An aspartate stands out on a helix of this Rubrobacter monooxygenase, placing a negative charge beside the nonpolar patch where a 69-residue minibinder is modelled to sit.

Target sequence: MHVQIITFGLAGLSDEEYRSNCEAIAPAFTQLPGLIGKTWLANAETNTYGGVYLWRDRRAMENYEASDIYRGMLANPHLVGVNARSFSVIEAATSVTSNLDGPDRYEPETRLQYAPGGAVFLP

Starting binder: SEEFEELKRKIAEVLEGGDVNGRIFALQMMLGVENAERKGEEEAYIAESREANEILEEALERARRRRAS

This is the structural model for those sequences.
Amino acid sequence: MHVQIITFGLAGLSDEEYRSNCEAIAPAFTQLPGLIGKTWLANAETNTYGGVYLWRDRRAMENYEASDIYRGMLANPHLVGVNARSFSVIEAATSVTSNLDGPDRYEPETRLQYAPGGAVFLP
Amino acid sequence: SEEFEELKRKIAEVLEGGDVNGRIFALQMMLGVENAERKGEEEAYIAESREANEILEEALERARRRRAS
Repeated sequence: MHVQIITFGLAGLSDEEYRSNCEAIAPAFTQLPGLIGKTWLANAETNTYGGVYLWRDRRAMENYEASDIYRGMLANPHLVGVNARSFSVIEAATSVTSNLDGPDRYEPETRLQYAPGGAVFLP
Repeated sequence: SEEFEELKRKIAEVLEGGDVNGRIFALQMMLGVENAERKGEEEAYIAESREANEILEEALERARRRRAS
């Protein structure tokens, strides 16, 4: 898998307008070949927006970078300071930390006498 | 304006007959066009979107070739 991080600022477009545009266009991104997921980013305090893309492989990302969509982003006068970086995924480590639901408490394995919140294991 | 209406017609043609990448780009451009229309900024949009229009023309040409094959 390959990760792409794109950021930019807005010019002549409000936070609310940008968010509305994202919601309208997001279903169309499901049609991009090799896109596994996209996290859409907003920070109005720093005027920083963008996305974190998870690609099946580097080629899918490179095909996107050659697309009308990507070129249109670079040509869009409302998007300034476009920065793009990409990374291969460290798969084994990533799989260990995938789908965490934020722990409310530490749950050690074994040797538990009792603990609030049910069964636990010592590490 | 007639130029702005022609832009909307090109977008619609790509949305209907374009490839996946062309259709997504056309949708993004349509959202920008509708925003400009709501604000009465059509002429400014045309002046600022020349590069985007070139990309649209390429997508349009691909859409027309698909229809012809």

That residue is target Asp68. The binder's second helix lies across target Ile25, Ala28 and Ile69, while its third passes Asp68, Arg71 and Ala75. All structures and binding effects here are computed, not measured. Each round makes replacements in the parent sequence, the best binder so far.

Problem 1. Leu31, in the binder's second helix, rests against target Asn21 and Ala24. What does Leu31→Gln do?

Solution. It is predicted to be neutral, and the parent stays. Gln31 gives up Ala24 but hydrogen-bonds to the backbone of target Asn21, apparently an even trade.

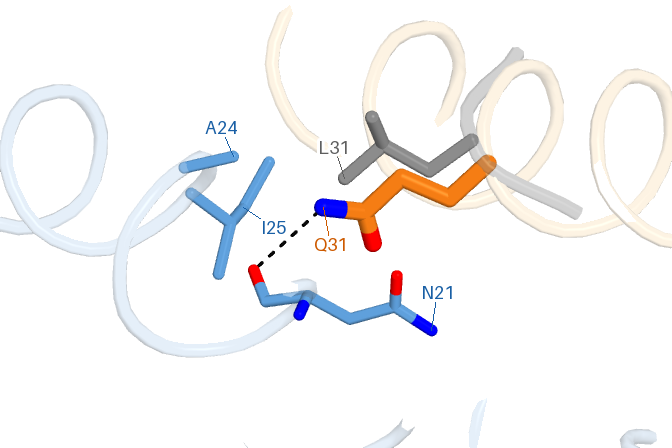
Leu31→Gln, with the old side chain gray, the new one orange, and target Asn21, Ala24 and Ile25 blue. Only one of the repeated predictions is pictured each time, with dashes for its possible hydrogen bonds; the discussion ignores those that don't recur across predictions.

Problem 2. Ile55, in the binder's third helix, lies against target Asp68 and Arg71. How does Ile55→Thr fare?

Solution. Computed binding drops sharply, so isoleucine stays. The complex cannot be modelled reliably, leaving no contacts to interpret. Threonine may be too small and polar to cover the carbon portions of those charged side chains.

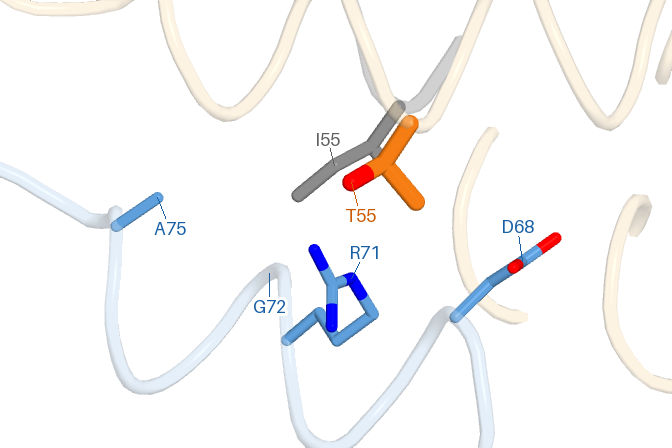
Ile55→Thr beside target Asp68, Arg71, Gly72 and Ala75.

Problem 3. Binder Arg23, in the second helix, hydrogen-bonds to target Gln31. What follows from Arg23→Ser?

Solution. Predicted binding is about the same, and the parent stands. Ser23 has no lasting target contact, suggesting that water serves Gln31 about as well as arginine does.

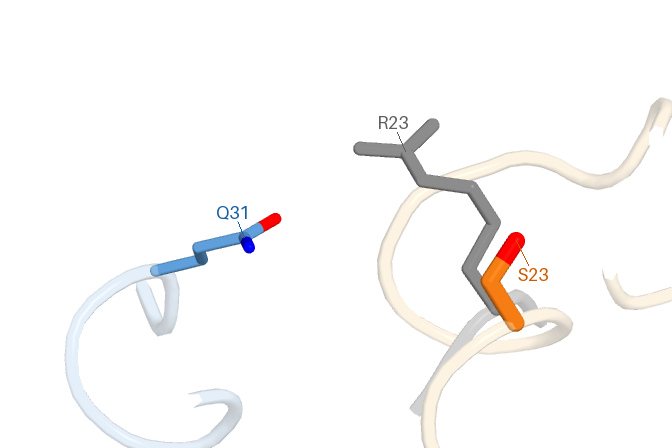
Arg23→Ser near target Gln31.

Problem 4. Binder Gly32, in the second helix, makes no consistent contact with the target. What is expected of Gly32→Asn?

Solution. A large predicted gain makes this the parent sequence. Asn32 hydrogen-bonds to target Asn76 and leans on His78, although binder Ile24 leaves target Leu32. The amide probably secures a polar loop that glycine cannot reach.

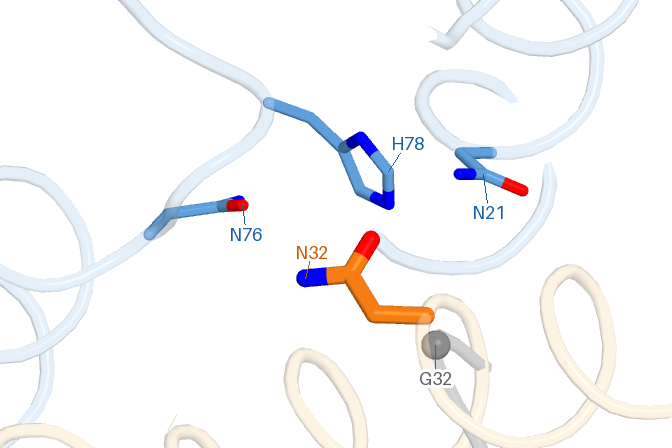
Gly32→Asn with target Asn21, Asn76 and His78.

Problem 5. Binder Arg62, in the third helix, forms a salt bridge with target Asp68. Does Arg62→Val change anything?

Solution. It is expected to hurt and is dropped. Val62 does not engage the target. The lost positive charge likely matters because the binder's acidic Asp19 and Glu58 also sit near Asp68 in the parent.

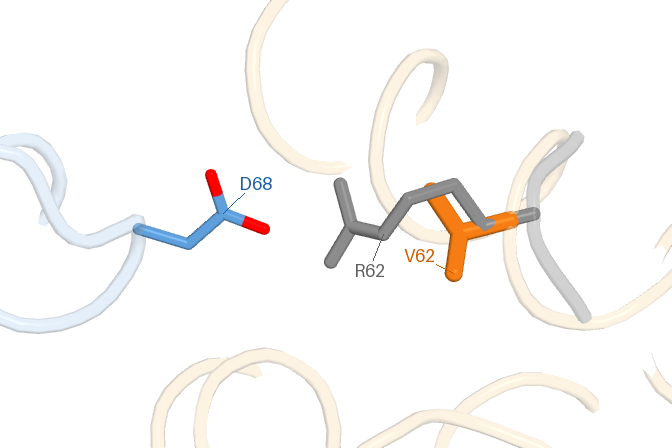
Arg62→Val near target Asp68.

Problem 6. Binder Lys39, in the second helix, forms a salt bridge with target Glu17 and hydrogen-bonds to the Gly12 backbone. What happens with Lys39→Ala?

Solution. The variant is predicted to bind far more weakly, so lysine remains. Ala39 reaches neither partner. A long side chain seems useful here, though this round cannot separate length from charge.

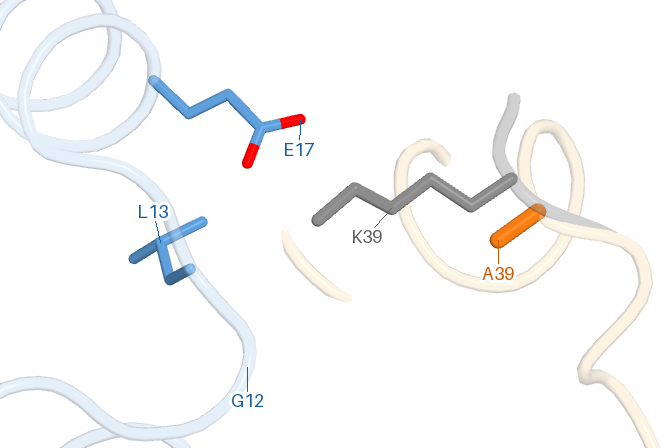
Lys39→Ala with target Gly12, Leu13 and Glu17.

Problem 7. In the second helix, binder Gln28 sits against target Ile25, and binder Lys39 meets target Gly12 and Glu17. How do Gln28→Ser and Lys39→Met fare together?

Solution. The pair is predicted to be neutral and is not adopted. Ser28 grazes target Ile25 and Ile69, and Met39 only brushes Glu17. Binder Ile24 and Phe25 gain target Leu32 and Ile69, respectively, while binder Asn32 loses target His78. Methionine's long, flexible chain may stand in for lysine, or the other changes may offset the missing salt bridge.

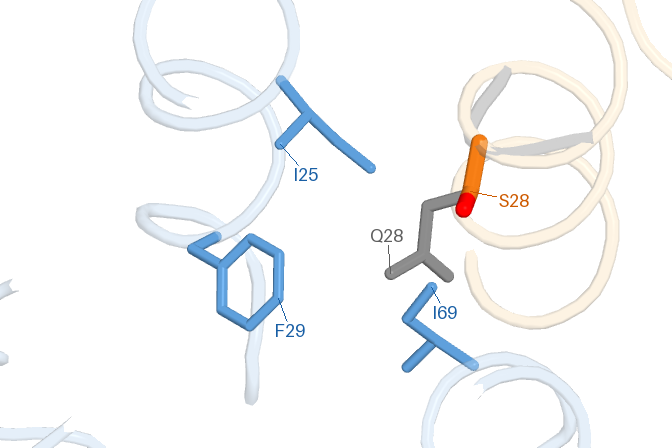
Gln28→Ser with target Ile25, Phe29 and Ile69.

Problem 8. Binder Glu51, in the third helix, touches target Ala75. What does Glu51→Asp do?

Solution. Computed binding hardly moves, and the parent is kept. The shorter Asp51 just skims Ala75, so that contact probably contributes little.

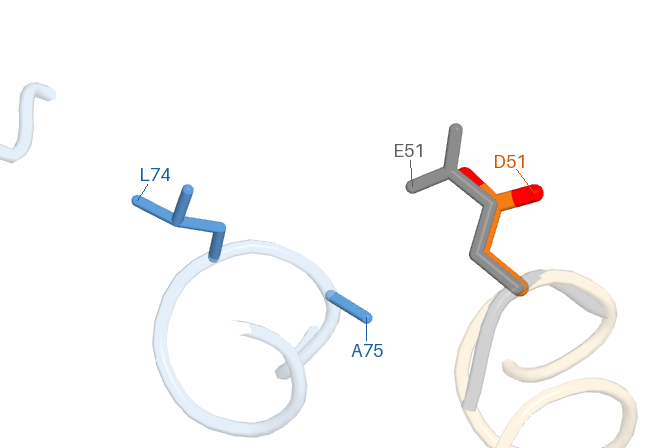
Glu51→Asp beside target Leu74 and Ala75.

Problem 9. Binder Ile55 contacts target Asp68 and Arg71. What is the effect of Ile55→Met?

Solution. It is predicted to be strongly deleterious and is discarded. Met55 keeps both partners and adds target Gly72, so the contacts do not explain the result. A flexible chain may fit less well than compact, branched isoleucine.

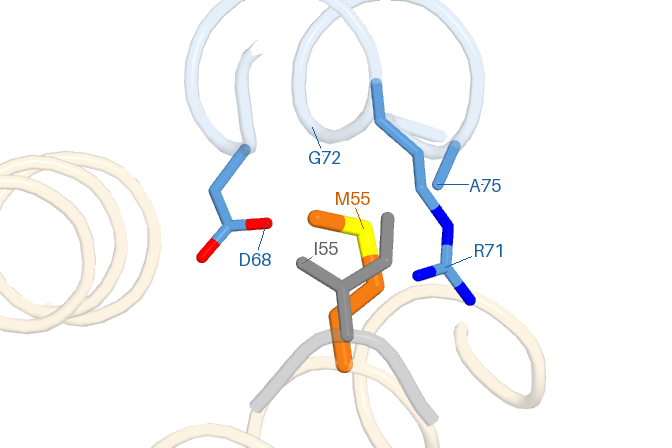
Ile55→Met with target Asp68, Arg71, Gly72 and Ala75.

Problem 10. At the same spot against target Asp68 and Arg71, how does the isomeric replacement Ile55→Leu compare?

Solution. Computed binding goes down, leaving the parent in place. Leu55 holds Arg71 but loses Asp68. Since size is unchanged, the position of the branch appears to matter.

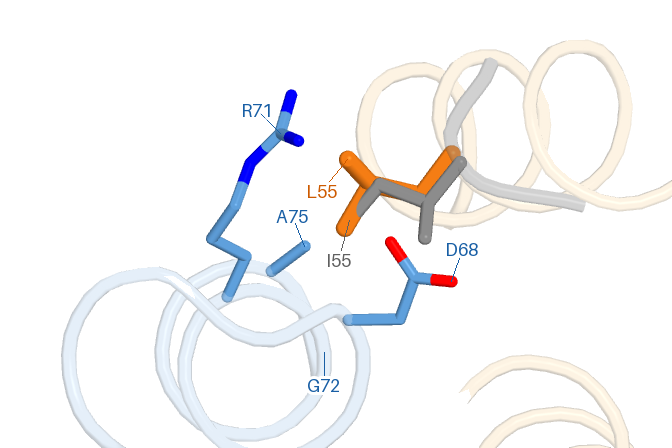
Ile55→Leu near target Asp68, Arg71, Gly72 and Ala75.

Problem 11. Binder Lys39 engages target Gly12 and Glu17, and binder Arg62 pairs with target Asp68. What comes of Lys39→Ile with Arg62→Met?

Solution. The predicted loss is large, and neither is kept. No trustworthy bound arrangement emerges. Removing salt bridges from separate parts of the interface may unsettle it, but neither replacement can be blamed alone.

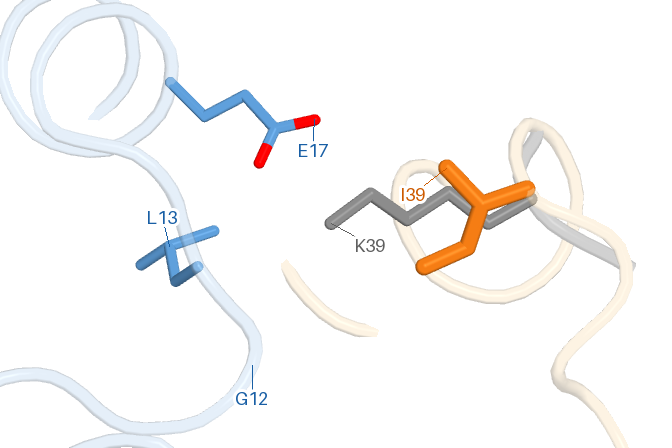
Lys39→Ile beside target Gly12, Leu13 and Glu17.

Problem 12. Ile55→His puts a ring where isoleucine meets target Asp68 and Arg71. What results?

Solution. Much weaker binding is predicted, so Ile55 stays. His55 rests on Arg71 alone. A flat, polar ring probably matches this surface poorly, even though the neighbours are charged.

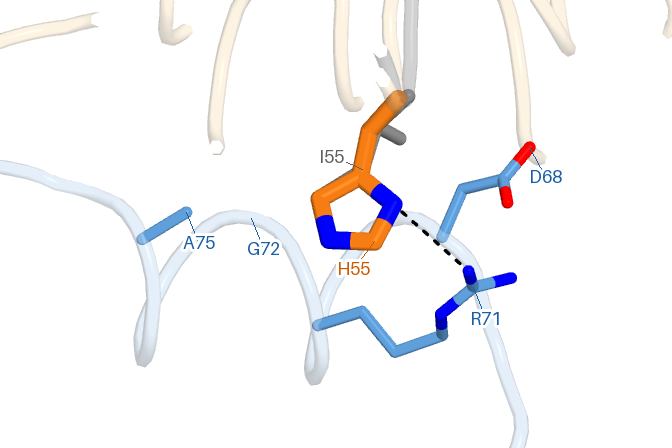
Ile55→His with target Asp68, Arg71, Gly72 and Ala75.

Problem 13. In the third helix, binder Ala52 grazes target Ala75, and binder Ile55 covers target Asp68 and Arg71. How do Ala52→Leu and Ile55→Val perform?

Solution. Together they are expected to hurt, and the parent stands. Leu52 contacts target Gly72 and Ala75, Val55 keeps isoleucine's partners, and binder Asn21 and Ile24 gain packing. However, binder Asn32 loses target Asn76 and His78. That loss or valine's smaller size could be responsible, and the two replacements' effects cannot be separated.

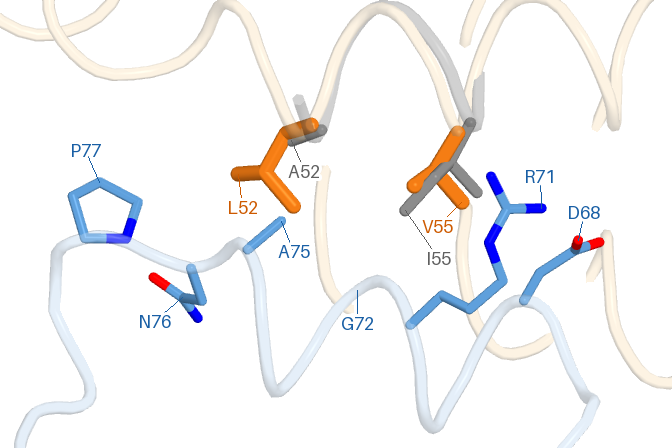
Ala52→Leu and Ile55→Val with target Asp68, Arg71, Gly72, Ala75, Asn76 and Pro77.

Problem 14. Binder Lys39 reaches target Gly12 and Glu17, while binder Glu51 touches target Ala75. What about Lys39→Gly with Glu51→Gln?

Solution. Computed binding falls steeply, and both are dropped. Gly39 makes no stable contact, and Gln51 only brushes Ala75. The earlier alanine result points to position 39 as the likelier cause, though this round does not isolate it.

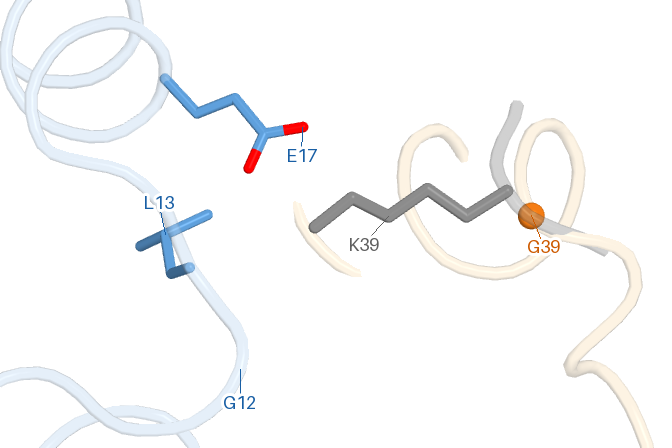
Lys39→Gly near target Gly12, Leu13 and Glu17.

Problem 15. Binder Ala52 makes glancing contact with target Ala75. What does Ala52→Met do?

Solution. It is predicted to be beneficial and joins the parent sequence. Met52 stretches over target Gly72, Ala75, Asn76 and Pro77. Its pliable, nonpolar chain likely fills space left by small residues where the target helix gives way to a loop.

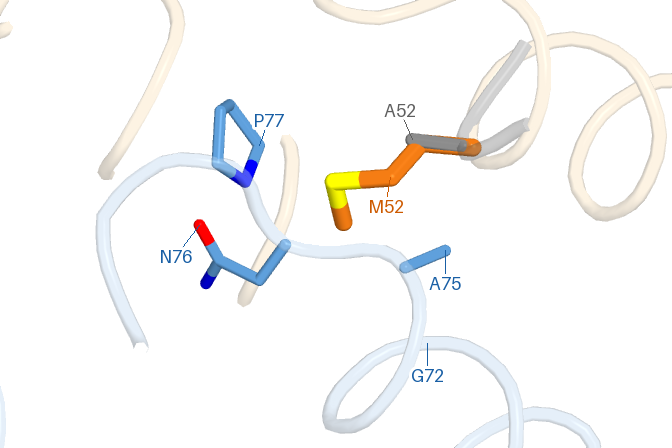
Ala52→Met with target Gly72, Ala75, Asn76 and Pro77.

Problem 16. Binder Leu27, in the second helix, lies on target Ile25, and binder Glu51 on target Ala75. How do Leu27→Trp and Glu51→Leu fare?

Solution. The variant is predicted to bind more weakly and is set aside. Both new residues keep the old partners without adding any, while binder Met52 loses target Gly72. The added bulk may shift the fit, but the cause is unclear.

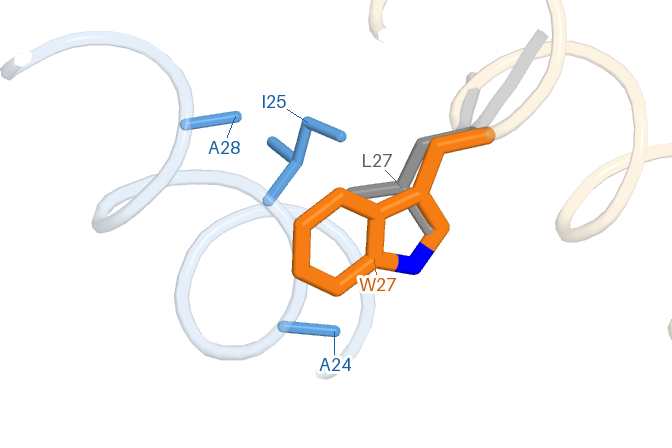
Leu27→Trp beside target Ala24, Ile25 and Ala28.

Problem 17. Binder Val20, in the second helix, contacts target Gln31, and binder Glu48, in the third, contacts target Pro77. What follows from Val20→Ala with Glu48→Ser?

Solution. Computed binding goes up, and both are kept. Ala20 only skims Gln31, and Ser48 still meets Pro77. Binder Asn21 now hydrogen-bonds to the side chain and backbone of target Asp68, although binder Asn32 loses target His78. Smaller residues at the edges may let the binder settle differently, but neither replacement earns the credit alone.

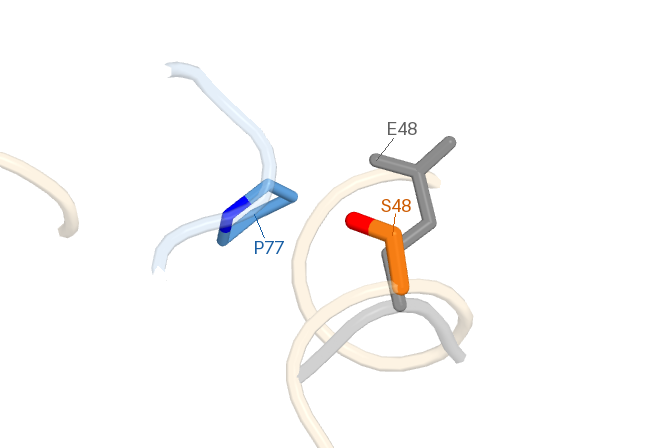
Glu48→Ser near target Pro77.

The best design carries Val20→Ala, Gly32→Asn, Glu48→Ser and Ala52→Met. It is predicted to bind far more tightly than the starting binder, with a confidently modelled interface.

Final binder: SEEFEELKRKIAEVLEGGDANGRIFALQMMLNVENAERKGEEEAYIASSREMNEILEEALERARRRRAS

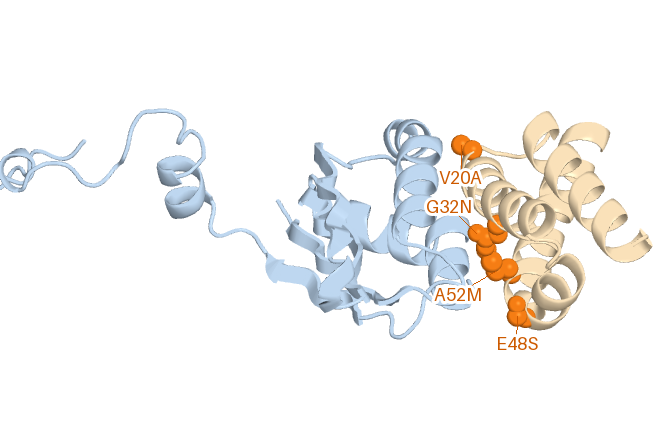
The final complex, with the target pale blue, the binder pale orange, and side chains that differ from the start as orange spheres.

Against this target, the predictions favor a binder that engages the loop around target Asn76, using a hydrogen-bonding asparagine at position 32 and a flexible, nonpolar methionine at 52. Around target Asp68, they favor isoleucine at binder position 55 over every alternative tried, along with arginine at 62 for the salt bridge. Position 39 appears to need a long, unbranched side chain directed toward target Glu17: lysine serves, and methionine is tolerated alongside Ser28. Binder Ile24, Phe25 and Leu27 supply nonpolar packing and binder Asn21 adds hydrogen bonds, though none is tested alone.

Small residues at binder positions 20 and 48 are favored as a pair, while 23, 31 and 51 tolerate the single replacements tried. The predictions argue against reshaping Ile55, cutting Lys39 short, removing the charge of Arg62, or combining tryptophan at 27 with leucine at 51.